The binder covers a largely acidic face of a DUF7344 domain-containing protein from Halogeometricum, where helices, loops and strands place aspartates and glutamates beside a small nonpolar patch. The binder is an antibody Fv. Every structure and outcome here comes from computational prediction, and none from a binding experiment.

Target: MDSYDPATLSKDEAYEFASNERRRSLIRTLIADGAQPLSRVVDEVVPDAYEESFEDSCVDARRNVRIALGHTDIPRLDAGGVVDYDYADEVVAPDDRIEELEPLV

Starting design: VH: QVQLQQSRAELARPGASVKMSCKASGYTNDRGRLQWVKQRPGQALEWIGYIYPKNGFTKNNQKFKDKATLTADKSSSTAYMQLSSLTSDDSAVYYCARYYRGSDYWGQGTTLTVSS VL: DIVLTQSPAILSVTPGDSVSLSCRASQSVDNKLHWYQQRSHESPRLLITYVSSLLSGIPSRFSGNGSGTDFTLNINSVETEDFGMYFCQQKNGYPYTFGGGTKLEIK

In silico complex, binder last:
């Protein structure tokens, strides 16, 4: 914690961006695999966000994760220079600052 | 220390193609994107596009869609840009560049001269 | 394409002067505005990312401010190593674009 020093993000921004498991899972997925379709990112994030398995939660989990990523997480992280979302191609990509969050995710 | 080493200057005829390279050395992290930039003498920089070497994904400036093709070879830590159907407007210095965690890295540039 | 207009085109100063370089965008680029330096016969060098965040190793006499469409690079007490070209770049919309540059030269 005390040794964490993001290069260009403030600590407050970094902690906010990494403040929930859904965003941490998204960031980890992009660091590991690079740019990819949103649908594939959703598939990778669902197990981390909803690991406890319930029949109802499996169907709703994909929809809820897709909605949260698309309406909340991606816009916030895009504004912060962490991810880049191409609405035309529906591709989510790492942006310049994403590796600054690596210690938190 | 991290370095991007670009291939040597090229002299070409109109209508030809050239392929220039950008090799990373001293580099311990292959993540991030590698961008290519054009600069004609005494002029501003133009963004050509970028490539994610890990999976080959590219994003290109539409202006260069039929001009520049970006590729990468992960096993040699080398990225390539091929310029096709050369004209005198393609005479420029071409840079590769990468940003990582608060630091940027630029190749030394490859000068292309297209003359008849 | 988002056009970035830099002014002035040439800025002649004496070492020790403080200067401000302007970059104006044709539409909002939010905070995704970056500043580069290019000394004569050198590759470009990123100075400031996201309007005001200095890169590692960049002297604190450089600072940036602005938002939306109007941005400023400040150099407090210019040193002889600072002469050269300065470019802004936006990364808010594709294609990414650069401004035409400001040449900082010795008076």

Numbering runs sequentially along each chain. Binder residues carry VH or VL, and residues without a prefix belong to the target. Each mutant is built on the running best, initially the starting design, and compared with it.

## Mutant 1

What happens when VH R31A and VH R33Q in CDR-H1 and VH K54A in CDR-H2 remove positive charges?

Result: The mutant comes out behind in the prediction. VH R33 forms salt bridges with D95 and D96, whereas glutamine finds no stable partner, a plausible cost on an acidic surface. VH A31 trades the E102 salt bridge for packing on I31, and VH R101 picks up E102. VH A54 loses the packing on A32.

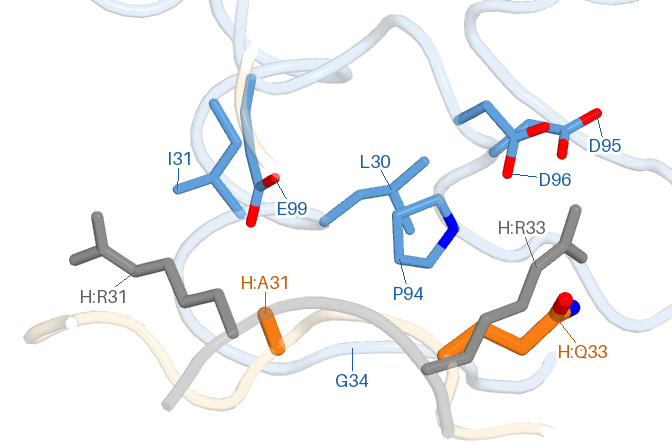
VH R31A and VH R33Q near I31, D95 and D96, with old side chains gray, new ones orange and target residues blue. Dashes in these pictures mark polar contacts in a single prediction; the description keeps to bonds found in a majority of the models.

## Mutant 2

How does CDR-H2 fare with VH Y52A and VH N55F?

Result: The prediction puts it behind. VH Y52 lies on A35, A93 and P94 and hydrogen-bonds to the P94 backbone; alanine keeps only A35. VH F55 rests against D33, Q36 and R40 but cannot make asparagine's hydrogen bonds to the D33 and A35 backbone. VH R33 also shifts from D96 to D84. Any of these changes could contribute.

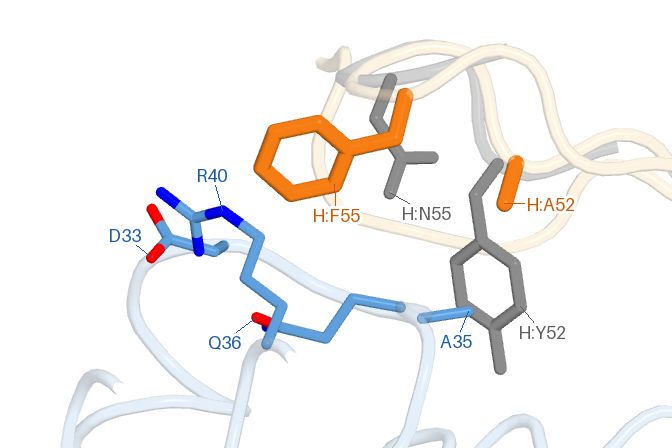
VH N55F and VH Y52A near D33, A35, Q36 and R40, with the old binder laid onto the new pose.

## Mutant 3

What about VH Y52H with VH K59R, also in CDR-H2?

Result: This pair comes out about level. Histidine keeps A93 and P94 but loses A35 and the backbone hydrogen bond. Arginine exchanges lysine's D86 salt bridge for D84, retains D89 and reaches the V91 backbone. Gains and losses may cancel.

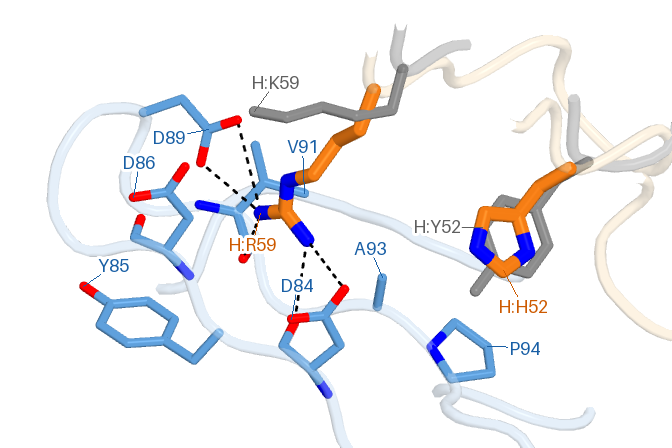
VH K59R and VH Y52H beside D84, D86, D89, A93 and P94.

## Mutant 4

Are lysine and arginine interchangeable in VH R33K and, in CDR-L3, VL K91R?

Result: The mutant falls behind in the prediction. VL R91 preserves the salt bridge to D96, but VH K33 holds only D95. Arginine's broad guanidinium group probably spans neighbouring carboxylates better than lysine's amine.

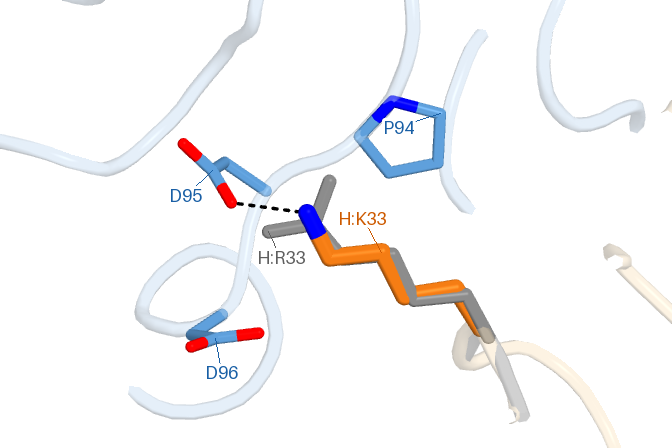
VH R33K beside P94, D95 and D96.

## Mutant 5

What follows from VH R33H together with VL Y50P and VL S53K in CDR-L2?

Result: It lands far behind, and the model cannot place the binder reliably. The mutations remove the arginine pairing with D95 and D96, the ring lying on G81 and R97, and the serine hydrogen-bonded to R97. With the new contacts unknown, the blame cannot be divided.

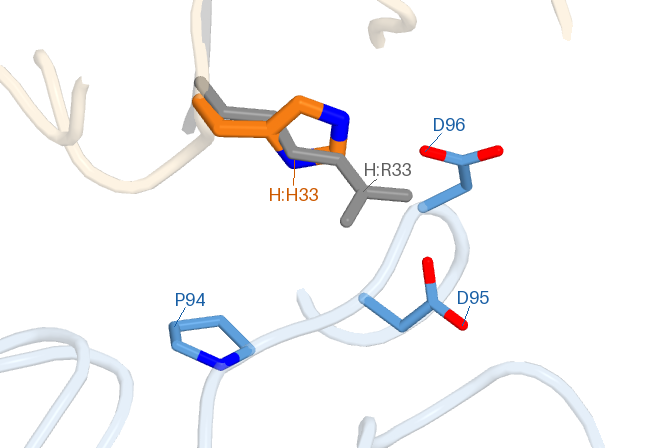
VH R33H near P94, D95 and D96.

## Mutant 6

What if VH R33F is paired with VH N55R?

Result: The prediction leaves this mutant far behind, without a dependable binding arrangement. Phenylalanine cannot pair with D95 and D96, and arginine may be too long to copy asparagine's hydrogen bonds to the D33 and A35 backbone.

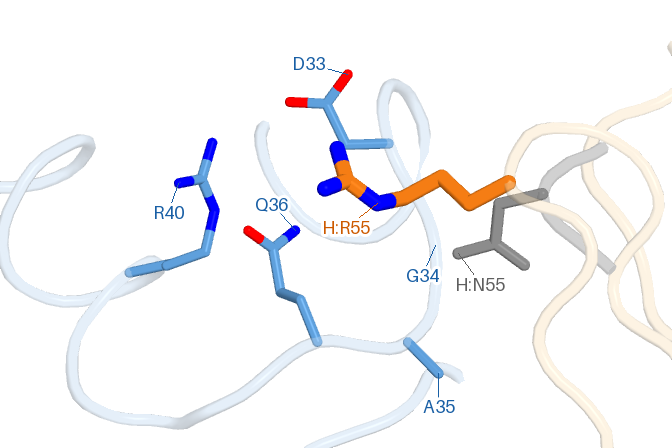
VH N55R near D33, G34, A35 and Q36.

## Mutant 7

Where do VH G32L in CDR-H1 and VH K54S leave the design?

Result: They leave it roughly even. Leucine packs against E99, which glycine only grazes, while serine gives up A32. VH R31 moves from E102 to A32, D33 and G34, and VH N55 loses its bond to D33. The rearrangement brings no predicted net gain.

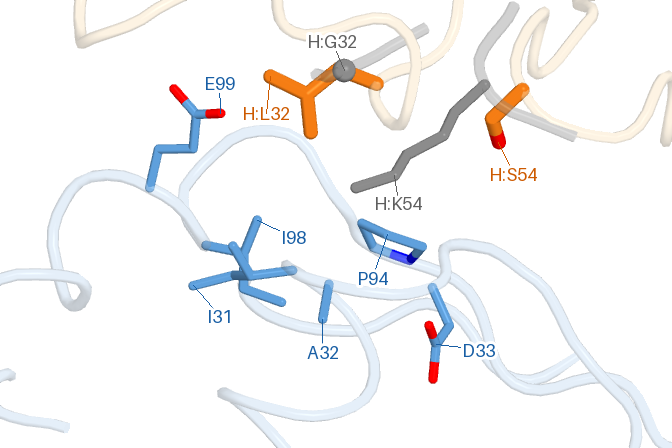
VH G32L and VH K54S near A32, D33 and E99.

## Mutant 8

How does VH R33Y do alongside VL S53I?

Result: This combination comes out far behind, its placement uncertain. Tyrosine lacks the charge that matches D95 and D96, and isoleucine cannot hydrogen-bond to R97. Every replacement of VH R33 so far accompanies a setback, which points to the arginine, although it never changes alone.

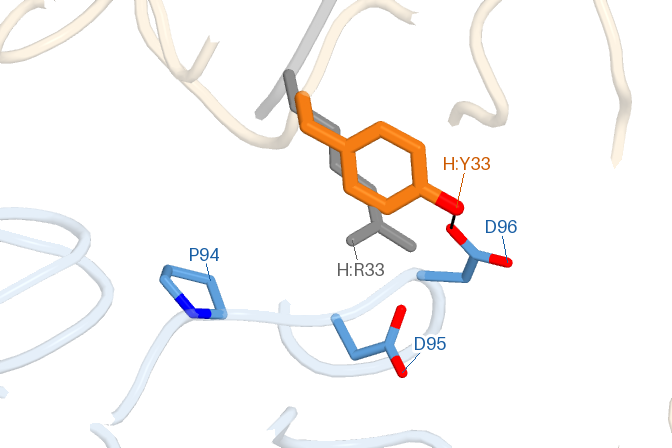
VH R33Y beside P94, D95 and D96.

## Mutant 9

What do VH G32A, VL S53K and VL K91E do together?

Result: The mutant trails far behind, and no trustworthy complex emerges. VH G32 makes little contact to lose. However, glutamate replaces the lysine paired with D96, and lysine replaces the serine bonded to R97. Both could bring like charges together.

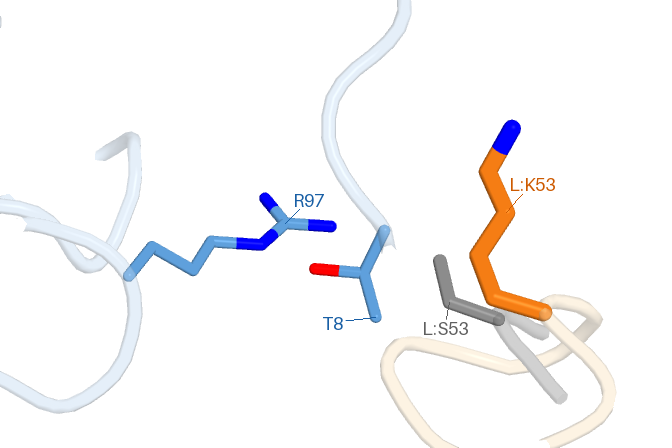
VL S53K near T8 and R97.

## Mutant 10

What happens when VH R31A is combined with VH K54L?

Result: The mutant comes out ahead in the prediction and becomes the running best, so both mutations carry forward. VH A31 packs on I31, and VH R101 takes over the E102 salt bridge. Leucine lies against D33, where lysine lay against A32, and VH Y50 gains a hydrogen bond to D84. Nonpolar side chains may suit this helix end. Since mutant 1 shares VH R31A, its setback probably traces to VH R33Q or VH K54A.

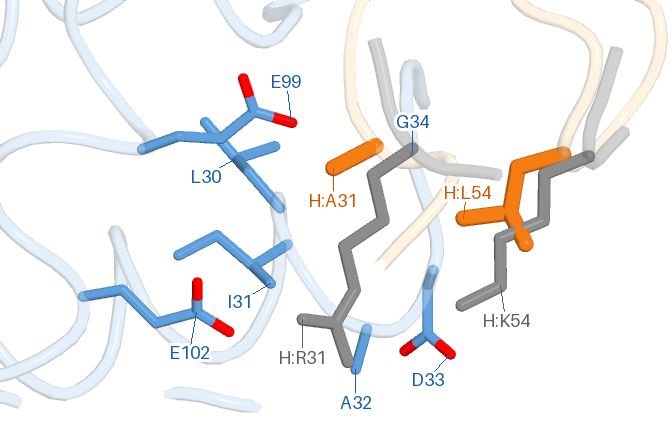
VH R31A and VH K54L near I31, A32, D33 and E102.

## Mutant 11

What is the effect of VH Y52F, VL S53N and the framework mutation VL T49S?

Result: The prediction is about level. Phenylalanine still covers A35, A93 and P94, without tyrosine's hydrogen bond. VL S49 lets go of T8, and VL N53 only brushes T8 and R97. VH Y50 and VH Y99 lose hydrogen bonds too, so these polar contacts appear dispensable here.

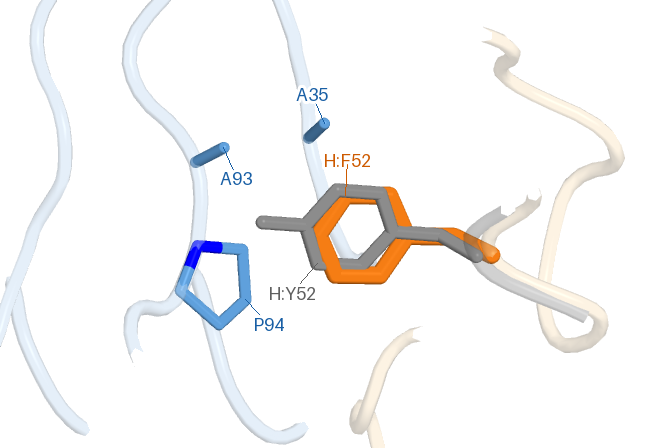
VH Y52F beside A35, A93 and P94.

## Mutant 12

How do VH F57N, VL Y50R and, in CDR-L2, VL L55F fare?

Result: They put the design far behind, with no reliable position on the target. VL L55 has no stable contact, but the other mutations remove rings from A35 and V91 and from G81 and R97. Asparagine offers little nonpolar surface, and arginine may repel R97.

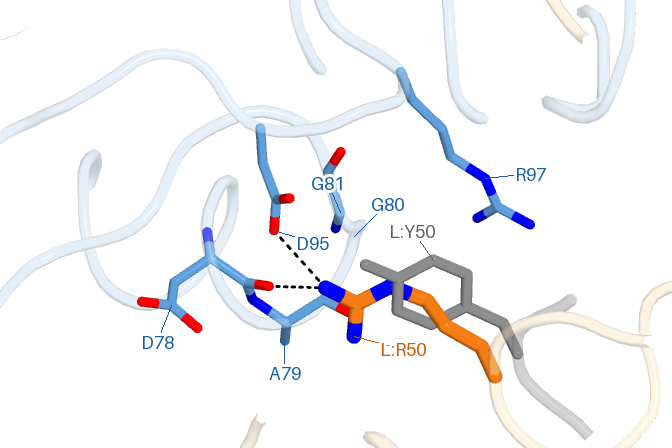
VL Y50R near G81, D95 and R97.

## Mutant 13

What if CDR-H3 takes VH Y99N and VH G102V?

Result: Neither design pulls ahead. Asparagine loses tyrosine's hydrogen bonds to T8 and E100 and scarcely reaches D96. Valine packs on A7 and E100, which glycine only skims, perhaps making up for that loss.

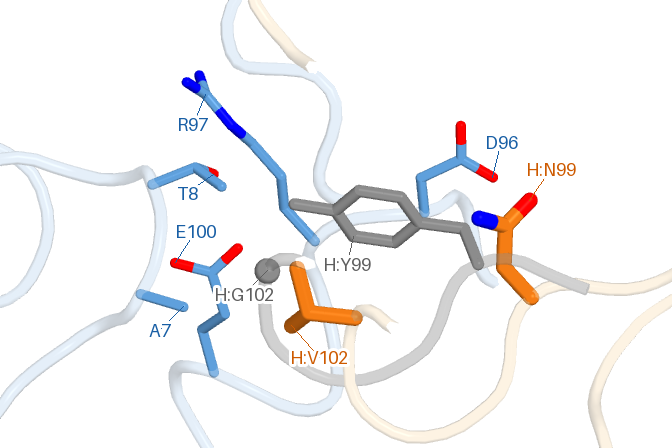
VH Y99N and VH G102V near A7, T8, D96 and E100.

## Mutant 14

What comes of VH L54K with VH R101K in CDR-H3?

Result: The mutant draws roughly level. VH K101 reproduces arginine's packing on E99 and salt bridge to E102. VH K54 packs on D33 as leucine does and hydrogen-bonds to the A32 backbone. Leucine therefore seems not to be essential to mutant 10's advantage.

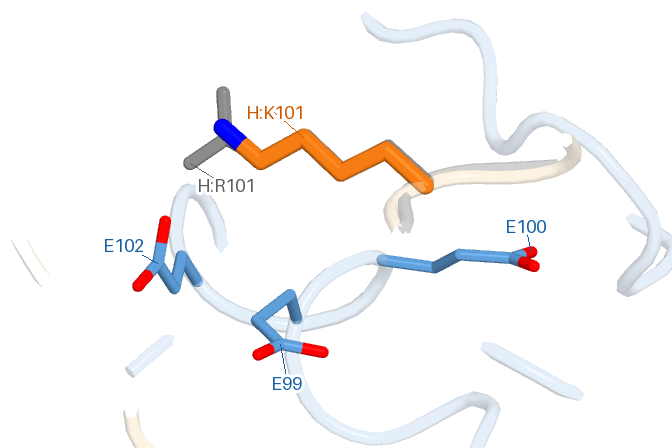
VH R101K beside E99, E100 and E102.

## Mutant 15

How do the larger side chains of VH F57W and VL S53Y behave?

Result: The prediction stays about even. Tryptophan extends the contact with A35 and V91 to D86 and A93, while tyrosine trades the R97 hydrogen bond for packing on A7 and T8. The loss of VH K59's bridge to D89 and of VH Y99's hydrogen bonds may offset the added packing.

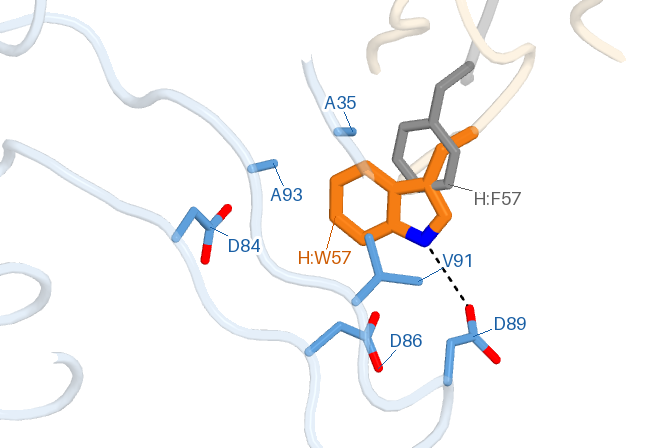
VH F57W near A35, D86, V91 and A93.

## Mutant 16

What about VH L54F with VH Y100S and VH R101G in CDR-H3?

Result: This one comes out far behind. Phenylalanine keeps leucine's contact with D33. Serine and glycine hydrogen-bond to E99, but the packing on E99 and the E102 salt bridge disappear, as do hydrogen bonds from VH Y99 and VL S53. Stripping the long side chains from CDR-H3 is the likeliest cause.

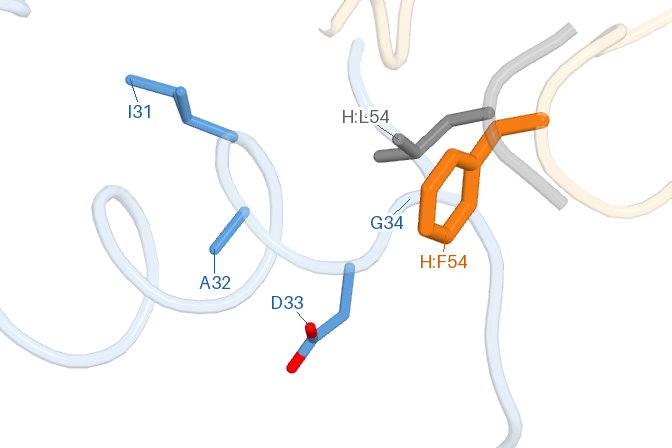
VH L54F near I31, A32, D33 and G34.

## Mutant 17

What happens with VH Y52I, VH F57Y and, in CDR-L3, VL Y94H?

Result: The prediction puts this mutant ahead, and it becomes the running best. Isoleucine holds A93 and P94 but gives up A35 and the backbone hydrogen bond. VH Y57 adds A93 to phenylalanine's A35 and V91, and VL H94 keeps the hydrogen bond to D84 while packing against it. VH R33 gains packing on P94 and D95. A snugger fit may outweigh the lost bonds to D89, E102 and R97, though no single mutation can claim the credit.

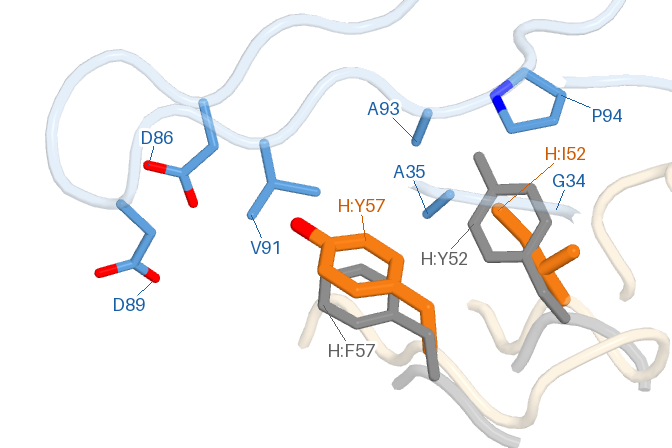
VH Y52I and VH F57Y beside A35, V91, A93 and P94.

## What the target wants

Mutant 17 is the overall best, far ahead of the start in the prediction, with a confidently modelled interface. It carries VH R31A, VH K54L, VH Y52I, VH F57Y and VL Y94H.

Final design: VH: QVQLQQSRAELARPGASVKMSCKASGYTNDAGRLQWVKQRPGQALEWIGYIIPLNGYTKNNQKFKDKATLTADKSSSTAYMQLSSLTSDDSAVYYCARYYRGSDYWGQGTTLTVSS VL: DIVLTQSPAILSVTPGDSVSLSCRASQSVDNKLHWYQQRSHESPRLLITYVSSLLSGIPSRFSGNGSGTDFTLNINSVETEDFGMYFCQQKNGHPYTFGGGTKLEIK

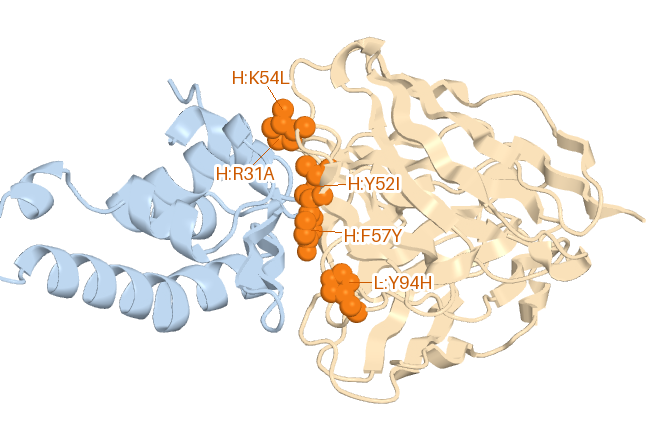
The final complex, with the target pale blue, the binder pale orange and side chains that differ from the start as orange spheres.

The predictions favor positive charge aimed at the acidic centre. Above all they favor arginine at VH 33, which in the final design bridges D84, D95 and D96. VL K91 joins it at D96, and VH Y50, VL H94 and VL Y96 hydrogen-bond to D84. Further out, VH K59 pairs with D86 and VL K32 with D78.

On the patch of A35, V91, A93 and P94, the predictions favor a substantial side chain at VH 52, not necessarily aromatic, and a ring at VH 57. Nearby, VH N55 bonds to the target backbone, alanine suffices at VH 31, and VH 54 accepts leucine or lysine. Around E99 they favor bulk and positive charge, as in VH Y100 and arginine or lysine at VH 101, and against G81 and R97 they favor keeping VL Y50.

Because mutations always come in groups, the warnings are inferences. The predictions argue against replacing VH R33, putting an acid opposite D96, bringing positive charge up to R97, or trimming the side chains that cover the nonpolar patch and E99 down to small ones.